# An antibody Fv against the loops of an S41 peptidase

How does an antibody grip a surface made largely of loops, where lysines and acidic residues mingle with prolines and exposed backbone? Polar groups pulled out of water need new partners, while nonpolar patches need close cover. That is the problem at this site on an S41 family peptidase from Anaerococcus, possibly a single domain of it. All structures here, and all gains and losses, are computed estimates rather than measurements.

Target sequence: MIIDIRGNTGGDSRYWQDFLLPSIIDKPYSTNYYSFIKNGDLNKKVISQEKYKEGVSEFLNESNFSNETKEILSKFDYYTNYPILVNPSEDSIKFKGHIYLLIDSTVYSSAEMLASFCKETKLATLVGSQSKGDGIGTDPLQIDLPNSGYVLRFPKEIGLTESGYINEIEKTNPDINIDSNRYDDIKDQPIIQKIIEIEG

Starting Fv: VH: EVQLVESGGGLVQPGGSLRLSCAASGFTLSKYIMHWVRQAPGKGLEWVASILAEYDWTSYADSVKGRFTISADTSKNTAYLQMNSLRAEDTAVYYCARDISEYAARLNVLDYWGQGTLVTVSS VL: DIQMTQSPSSLSASVGDRVTITCRASQSIVGELAWYQQKPGKAPKLLIYSASTLHSGVPSRFSGSRSGTDFTLTISSLQPEDFATYYCQQSLSYPLTFGQGTKVEIK

A model of the two together, with the target as the first chain:
Amino acid sequence: MIIDIRGNTGGDSRYWQDFLLPSIIDKPYSTNYYSFIKNGDLNKKVISQEKYKEGVSEFLNESNFSNETKEILSKFDYYTNYPILVNPSEDSIKFKGHIYLLIDSTVYSSAEMLASFCKETKLATLVGSQSKGDGIGTDPLQIDLPNSGYVLRFPKEIGLTESGYINEIEKTNPDINIDSNRYDDIKDQPIIQKIIEIEG
Amino acid sequence: EVQLVESGGGLVQPGGSLRLSCAASGFTLSKYIMHWVRQAPGKGLEWVASILAEYDWTSYADSVKGRFTISADTSKNTAYLQMNSLRAEDTAVYYCARDISEYAARLNVLDYWGQGTLVTVSS
Amino acid sequence: DIQMTQSPSSLSASVGDRVTITCRASQSIVGELAWYQQKPGKAPKLLIYSASTLHSGVPSRFSGSRSGTDFTLTISSLQPEDFATYYCQQSLSYPLTFGQGTKVEIK
């Protein structure tokens, strides 16, 4: 099965979590995400409501993340973790083949979260080129936006995958990097030819 | 440290029932997919059923659908296999096993196994 | 359902021999394959998953490889404790399915 999200601007992340994936999977899939935030006036309100924890240094010392990743995250004051969970629906086709997710630099926002989730859970093999990013670490800032027009300070927040991948910096890389034009005839696209080869 | 202990096997007549237990220690059972796999005497391995208790998900082999029910009691850290309408072909050693992945990734691989419990269905 | 055909059904070998066991899937499973070792009266023990990833604590003389739908378990230098029955298992989708097993016997 090939899922092509190239050129998709996303929308509500709940679409792929609540509808797309539940309709095709044969078992549950899940992964943990971490969010890191700096201390600040607006952030203090978010921290108290979202169960953010102190102890970033202790968390990093117990982790297996790279020294570069630990140095970046050590500049943050609070963190939280949250799982994302997808169950098969009763009507799921329970697809019994391998799933491929086509990505490129047009992938961001909710489509970025789908790409990251598929990579972390191995639900699909990602084929194509690096995503744009900007999918994991920004959501808490938009929850409390007033209707009165944009008197906001943006707190600095970044997202981390379970595997130790900082999405705002590293984005989502394909498992198989191949350049392909999605407007070409399907049989002529290098990305499709590569998938046929992988299937063996 | 991780241990799985099956119990509840025995001799039963065709059409009878048994309930197998799988007591887990060293990990939180409800966070892992737990499997039952059986092995008929002198035969290979056959997957029977799976459960992920935290998300109320179960799956069954076609040969046991409608007759077997997998369940879990998270307060006792124990999984169960209720076997009804037993047939001679259900005679096997029944193993419980843990999926290698905490939470559900696409691994579907069994890293810890119990020692098994023998079920004999004889007329 | 994905059927796994394992061969040979048995083989005889001496300590120090290089042993290979093969497993074929009825359809593409890419690299979604595990290998287990089972000794008489014991539960199976995981050796390899994802076709070639060695499970923690398993000796490095065990290795796995893939060519299309054909998978190979290799024991580079057979040891006395390696005499057992070996099973492959496809890990792509439910129902999970196993090969019929290969018994490795002392020559």

Numbering runs sequentially along each chain. Antibody residues are marked heavy or light, and unmarked residues belong to the target. Each mutant is made from, and compared with, the reference: the best design so far, initially the starting Fv.

## CDR-H3 between K27 and K122

If you make heavy R106->V + heavy N108->R + light S93->N, predicted binding drops sharply. In the reference, heavy R106 hydrogen-bonds with Y29 and the backbone of T121 and L123. Valine has no polar side chain, and the new arginine may be repelled by K27, which heavy N108 touches. The mutant has no reliable modelled pose, so these are inferences, and the reference stays.

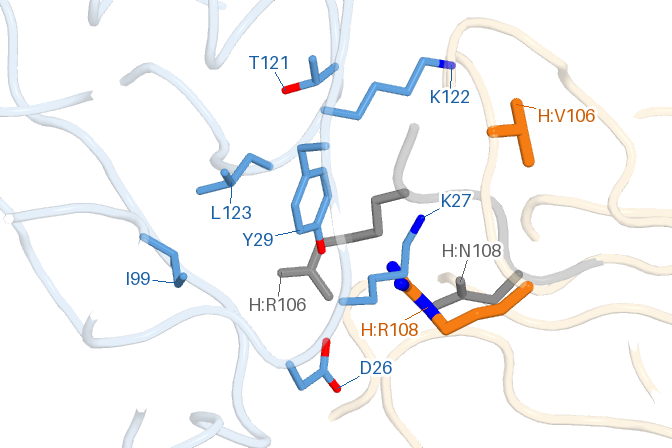
Heavy R106->V and heavy N108->R are overlaid on the reference pose near K27, Y29 and T121, with old side chains gray, new ones orange and target residues blue. These views use one predicted model apiece and draw its polar contacts as dashes; some don't hold up in repeat predictions, and the text doesn't count them.

For heavy A105->L + light L92->N + light P95->A, the result is a large predicted loss. Heavy A105 lies against T121 while its backbone bonds to K27, and light L92 covers G97 and H98. Leucine may crowd the first spot and asparagine cover the second poorly, but no dependable pose confirms either.

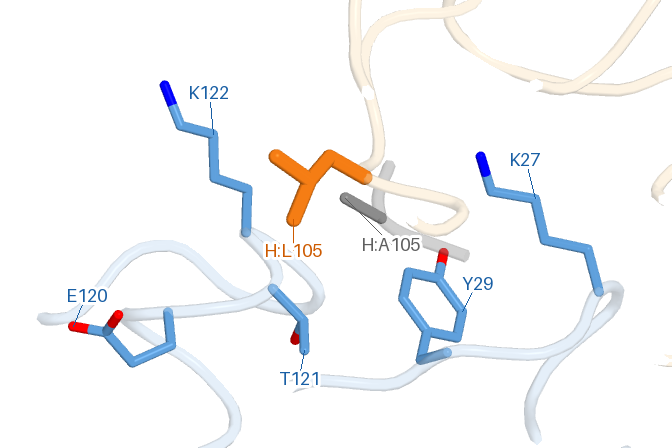
Heavy A105->L is shown with K27, T121 and K122.

## CDR-H2 and the surface around P28

The bottom line on heavy W57->M + light V30->Q + light Y94->Q is much poorer predicted binding. Heavy W57 spans K27, P28 and P88, and light Y94 also leans on K27. Flat rings suit prolines and the hydrocarbon stem of lysine, so removing both plausibly hurts, although the mutant's own contacts are uncertain.

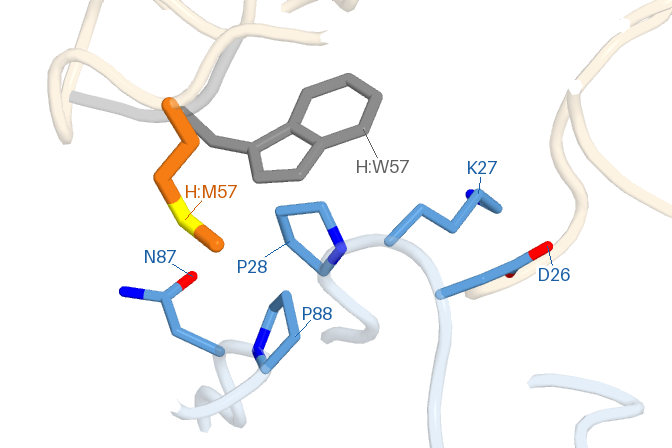
Heavy W57->M is overlaid on the reference pose beside K27, P28 and P88.

Make heavy Y55->L + light S93->G + light Y94->W, and predicted binding falls steeply. Heavy Y55 rests on L85, and light S93 on K96. Leucine shortens the reach toward L85, glycine loosens CDR-L3, and tryptophan needs extra room by K27. Without a trustworthy pose, any of these could be responsible.

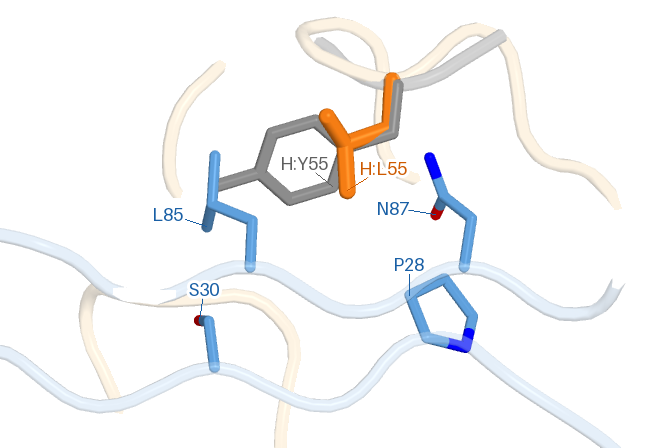
Heavy Y55->L is shown with P28, S30 and L85.

Testing heavy W57->V + heavy N108->I + light S93->E gives a heavy predicted loss and no settled pose. Glutamate beside K96 looks attractive on paper, but any benefit fails to rescue this combination. Valine probably covers little of the proline surface under heavy W57.

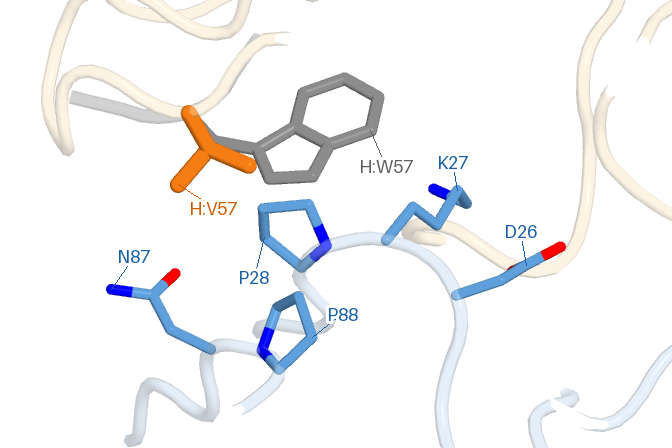
Heavy W57->V is overlaid on the reference pose near P28 and P88.

The verdict on heavy W57->V + heavy R106->M + light S28->N is far weaker predicted binding. Besides shrinking the tryptophan, it removes the polar tip of heavy R106 and alters light S28, which bonds to the E199 backbone. The pose is unresolved, and the effects cannot be separated.

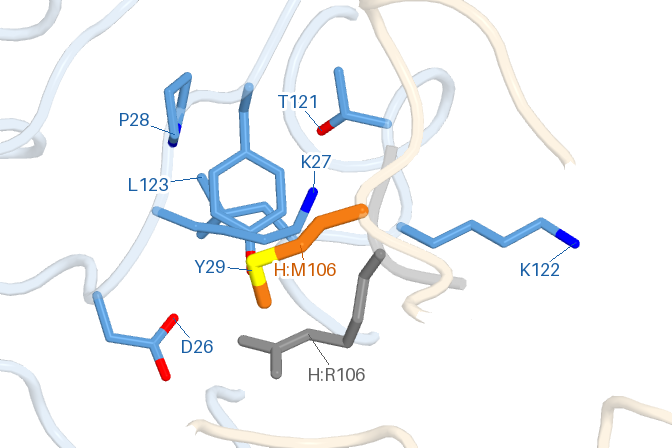
Heavy R106->M is overlaid on the reference pose among Y29, T121, K122 and L123.

With heavy Y55->W + heavy A105->I + light E32->S, predicted binding goes down markedly. Light E32 only grazes H98, so suspicion falls more on the added bulk against L85 and T121. That reading rests on the old contacts, since the mutant cannot be placed reliably.

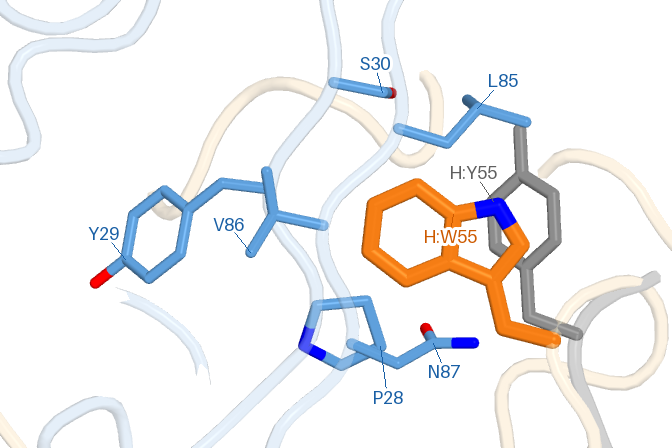
Heavy Y55->W is overlaid on the reference pose near P28, S30 and L85.

For heavy I33->L + heavy Y55->R + heavy R106->H, the calculation returns a large loss and no credible pose. Heavy I33 hardly reaches K27. More likely problems are a charge placed against nonpolar L85 and a histidine too short to reproduce the bonds of heavy R106.

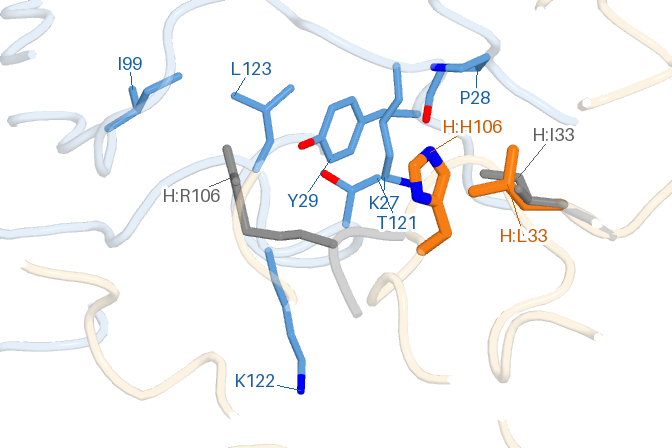
Heavy R106->H and heavy I33->L are overlaid on the reference pose near K27, Y29 and T121.

## The light-chain edge and neighboring heavy-chain loops

The bottom line on heavy L52->V + light L92->Y + light S93->T is much worse predicted binding. Valine may pull away from P28, which heavy L52 touches, while larger side chains may fit badly along K96, G97 and H98. No firm pose distinguishes these possibilities.

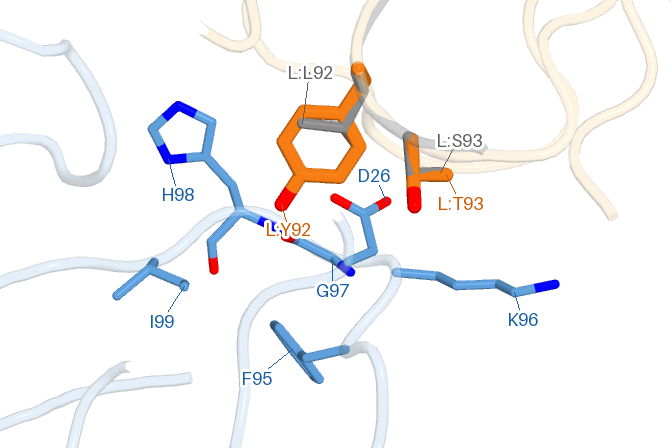
Light L92->Y and light S93->T are overlaid on the reference pose along K96, G97 and H98.

If you make heavy Y55->W + heavy W57->H + light P95->I, predicted binding plunges and the pose becomes uncertain. Both CDR-H2 positions stay aromatic, but histidine offers P28 and P88 a smaller, more polar face. Light P95 scarcely meets K96, though replacing proline could reshape its loop.

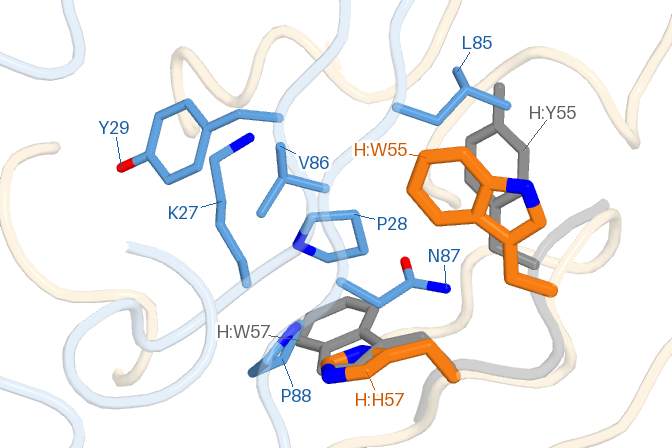
Heavy Y55->W and heavy W57->H are overlaid on the reference pose near P28, L85 and P88.

Examining heavy Y55->V + heavy A104->V + heavy R106->Q yields a large predicted loss, with no dependable new contacts. Heavy A104 pairs backbone to backbone with S30, an arrangement a branched side chain might disturb. Valine at heavy 55 may also fall short of L85.

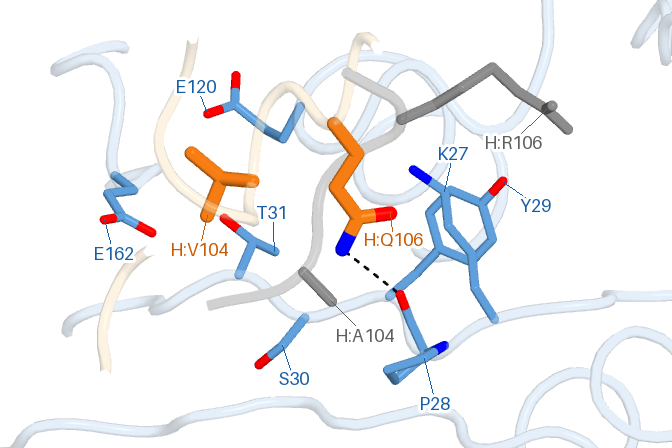
Heavy R106->Q and heavy A104->V are shown with K27, Y29, S30 and T31.

The verdict on light S28->A + light L92->G + light S93->F is far poorer predicted binding. These changes remove a hydroxyl at E199, strip the side chain covering G97 and H98, and put a large ring by K96. The pose is unclear, but the light chain evidently matters to the prediction.

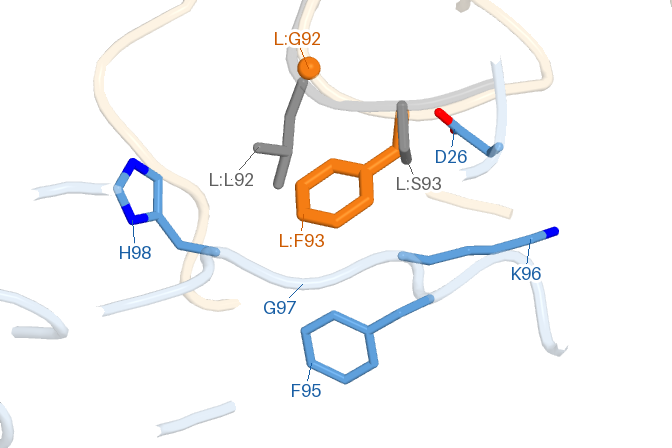
Light S93->F and light L92->G are overlaid on the reference pose beside K96, G97 and H98.

Introduce heavy Y103->F + light V30->I + light S93->E, and predicted binding drops steeply. Heavy Y103 touches S30, and light V30 sits against H98 and I198. Their replacements are conservative, which casts some suspicion on the glutamate, but with no reliable pose the contacts do not explain the loss.

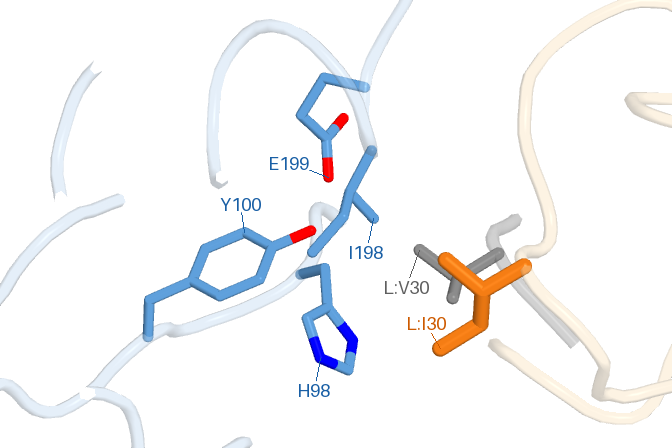
Light V30->I is shown with H98, I198 and E199.

## The tip of CDR-H3 and its surroundings

For heavy A104->D + heavy A105->Y + light V30->L, the outcome is a large predicted loss without a convincing pose. Two small residues lying close to S30 and T121 become a carboxylate and a large ring. Burying that charge or making room for the ring could each be costly.

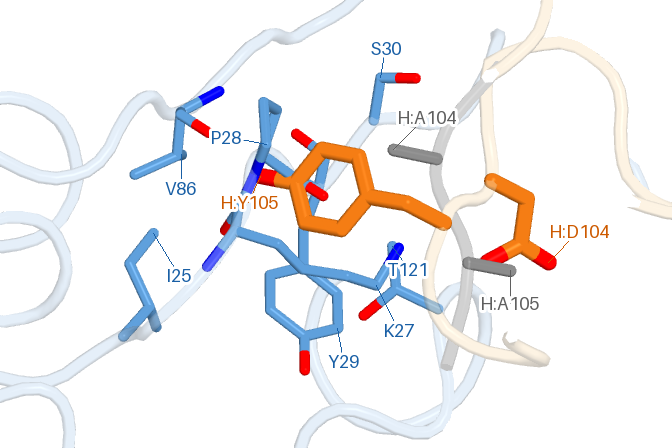
Heavy A105->Y and heavy A104->D are overlaid on the reference pose near K27, S30 and T121.

The bottom line on heavy A105->L + light S28->D + light Y94->G is much weaker predicted binding, again with an uncertain pose. Aspartate may repel E199, glycine gives up the ring against K27, and leucine may crowd T121. The starting Fv remains the reference.

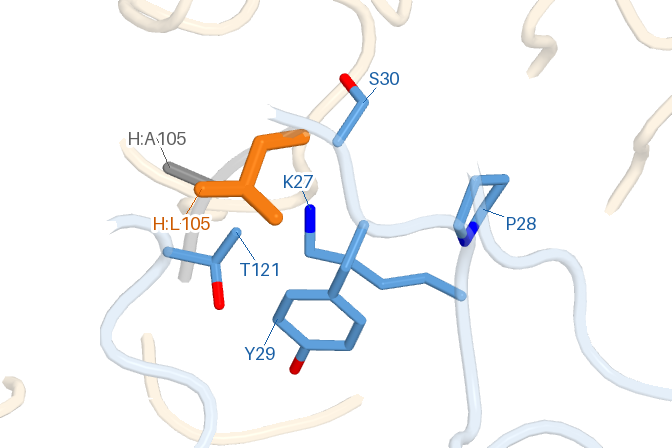
Heavy A105->L is shown with K27, Y29 and T121.

If you make heavy I100->L + heavy A104->S + heavy R106->N, predicted binding goes up. Heavy 104 trades its backbone bond with S30 for hydrogen bonds to T31 and E162, and nestles against T31 and T121. Heavy N106 gives up the arginine's network and bonds through backbone to K27. Heavy E102 gains a salt bridge to K122, and heavy Y55 now reaches P28.

The loop seems to reseat, perhaps helped by a small hydroxyl that finds partners where valine or aspartate may not fit. Arginine at heavy 106 is thus dispensable in this combination. Heavy 100 has no lasting target contact before or after, and no change can be credited alone. All three carry forward in the new reference.

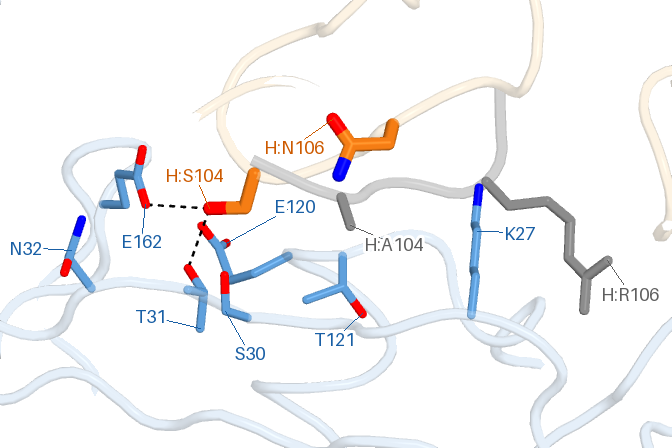
Heavy A104->S and heavy R106->N are shown near K27, T31, T121 and E162, with the old antibody overlaid on the new pose.

For heavy L52->W + heavy S101->V + heavy Y103->L, the result is a predicted gain over that reference. Heavy 52 still meets P28, and a broad ring plausibly covers the proline better than leucine or valine. Heavy L103 settles against S163, whereas the tyrosine only brushed E162. Heavy 101 makes no persistent contact either way, and heavy N108 loses its packing against K27, though it hydrogen-bonds to that residue in the new model. These changes are kept together, their separate contributions unknown.

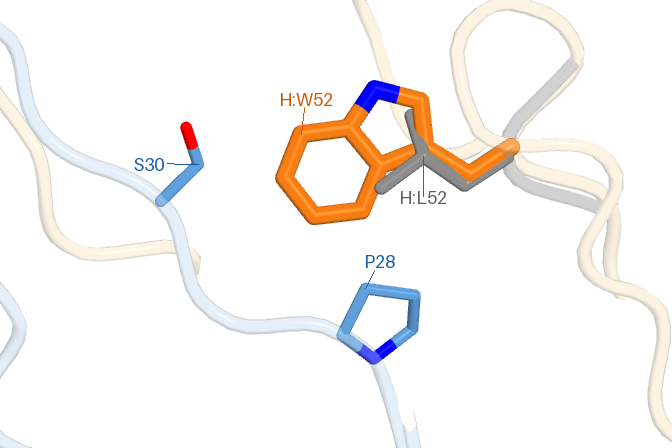
Heavy L52->W is shown with P28 and S30.

## What this target wants from a binder

The best design overall combines heavy L52->W + heavy I100->L + heavy S101->V + heavy Y103->L + heavy A104->S + heavy R106->N. It has a confidently modelled interface and is predicted to bind far better than the starting Fv.

Final Fv: VH: EVQLVESGGGLVQPGGSLRLSCAASGFTLSKYIMHWVRQAPGKGLEWVASIWAEYDWTSYADSVKGRFTISADTSKNTAYLQMNSLRAEDTAVYYCARDLVELSANLNVLDYWGQGTLVTVSS VL: DIQMTQSPSSLSASVGDRVTITCRASQSIVGELAWYQQKPGKAPKLLIYSASTLHSGVPSRFSGSRSGTDFTLTISSLQPEDFATYYCQQSLSYPLTFGQGTKVEIK

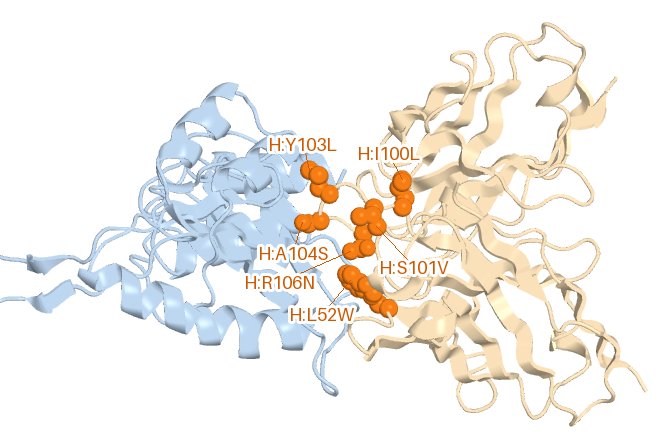
The final complex is shown with the target pale blue, the antibody pale orange and the changed side chains as orange spheres.

The predictions favor broad aromatic cover around P28: heavy W52, heavy Y55 reaching to L85 and bonding with S30, and heavy W57 extending over K27 and P88. In CDR-H3, they favor a small hydroxyl at heavy 104 for T31 and E162, alanine at heavy 105, and an acid at heavy 102 facing K122. Heavy L103 packs against S163, while heavy N106 and heavy N108 supply hydrogen bonds to K27.

They also favor keeping the light chain intact. Light D1 pairs with K96, and light S93 stays small beside it. Light Y94 lies against D26 and K27, light V30 and light L92 give nonpolar cover to H98, I198 and G97, and light S28 and light R66 bond to the backbone of E199 and I198.

The predictions argue against enlarging heavy 105, shrinking heavy 57, or replacing heavy Y55 and the light-chain contact residues. Each warning comes from changes made in groups, so it applies most firmly to the combinations tested.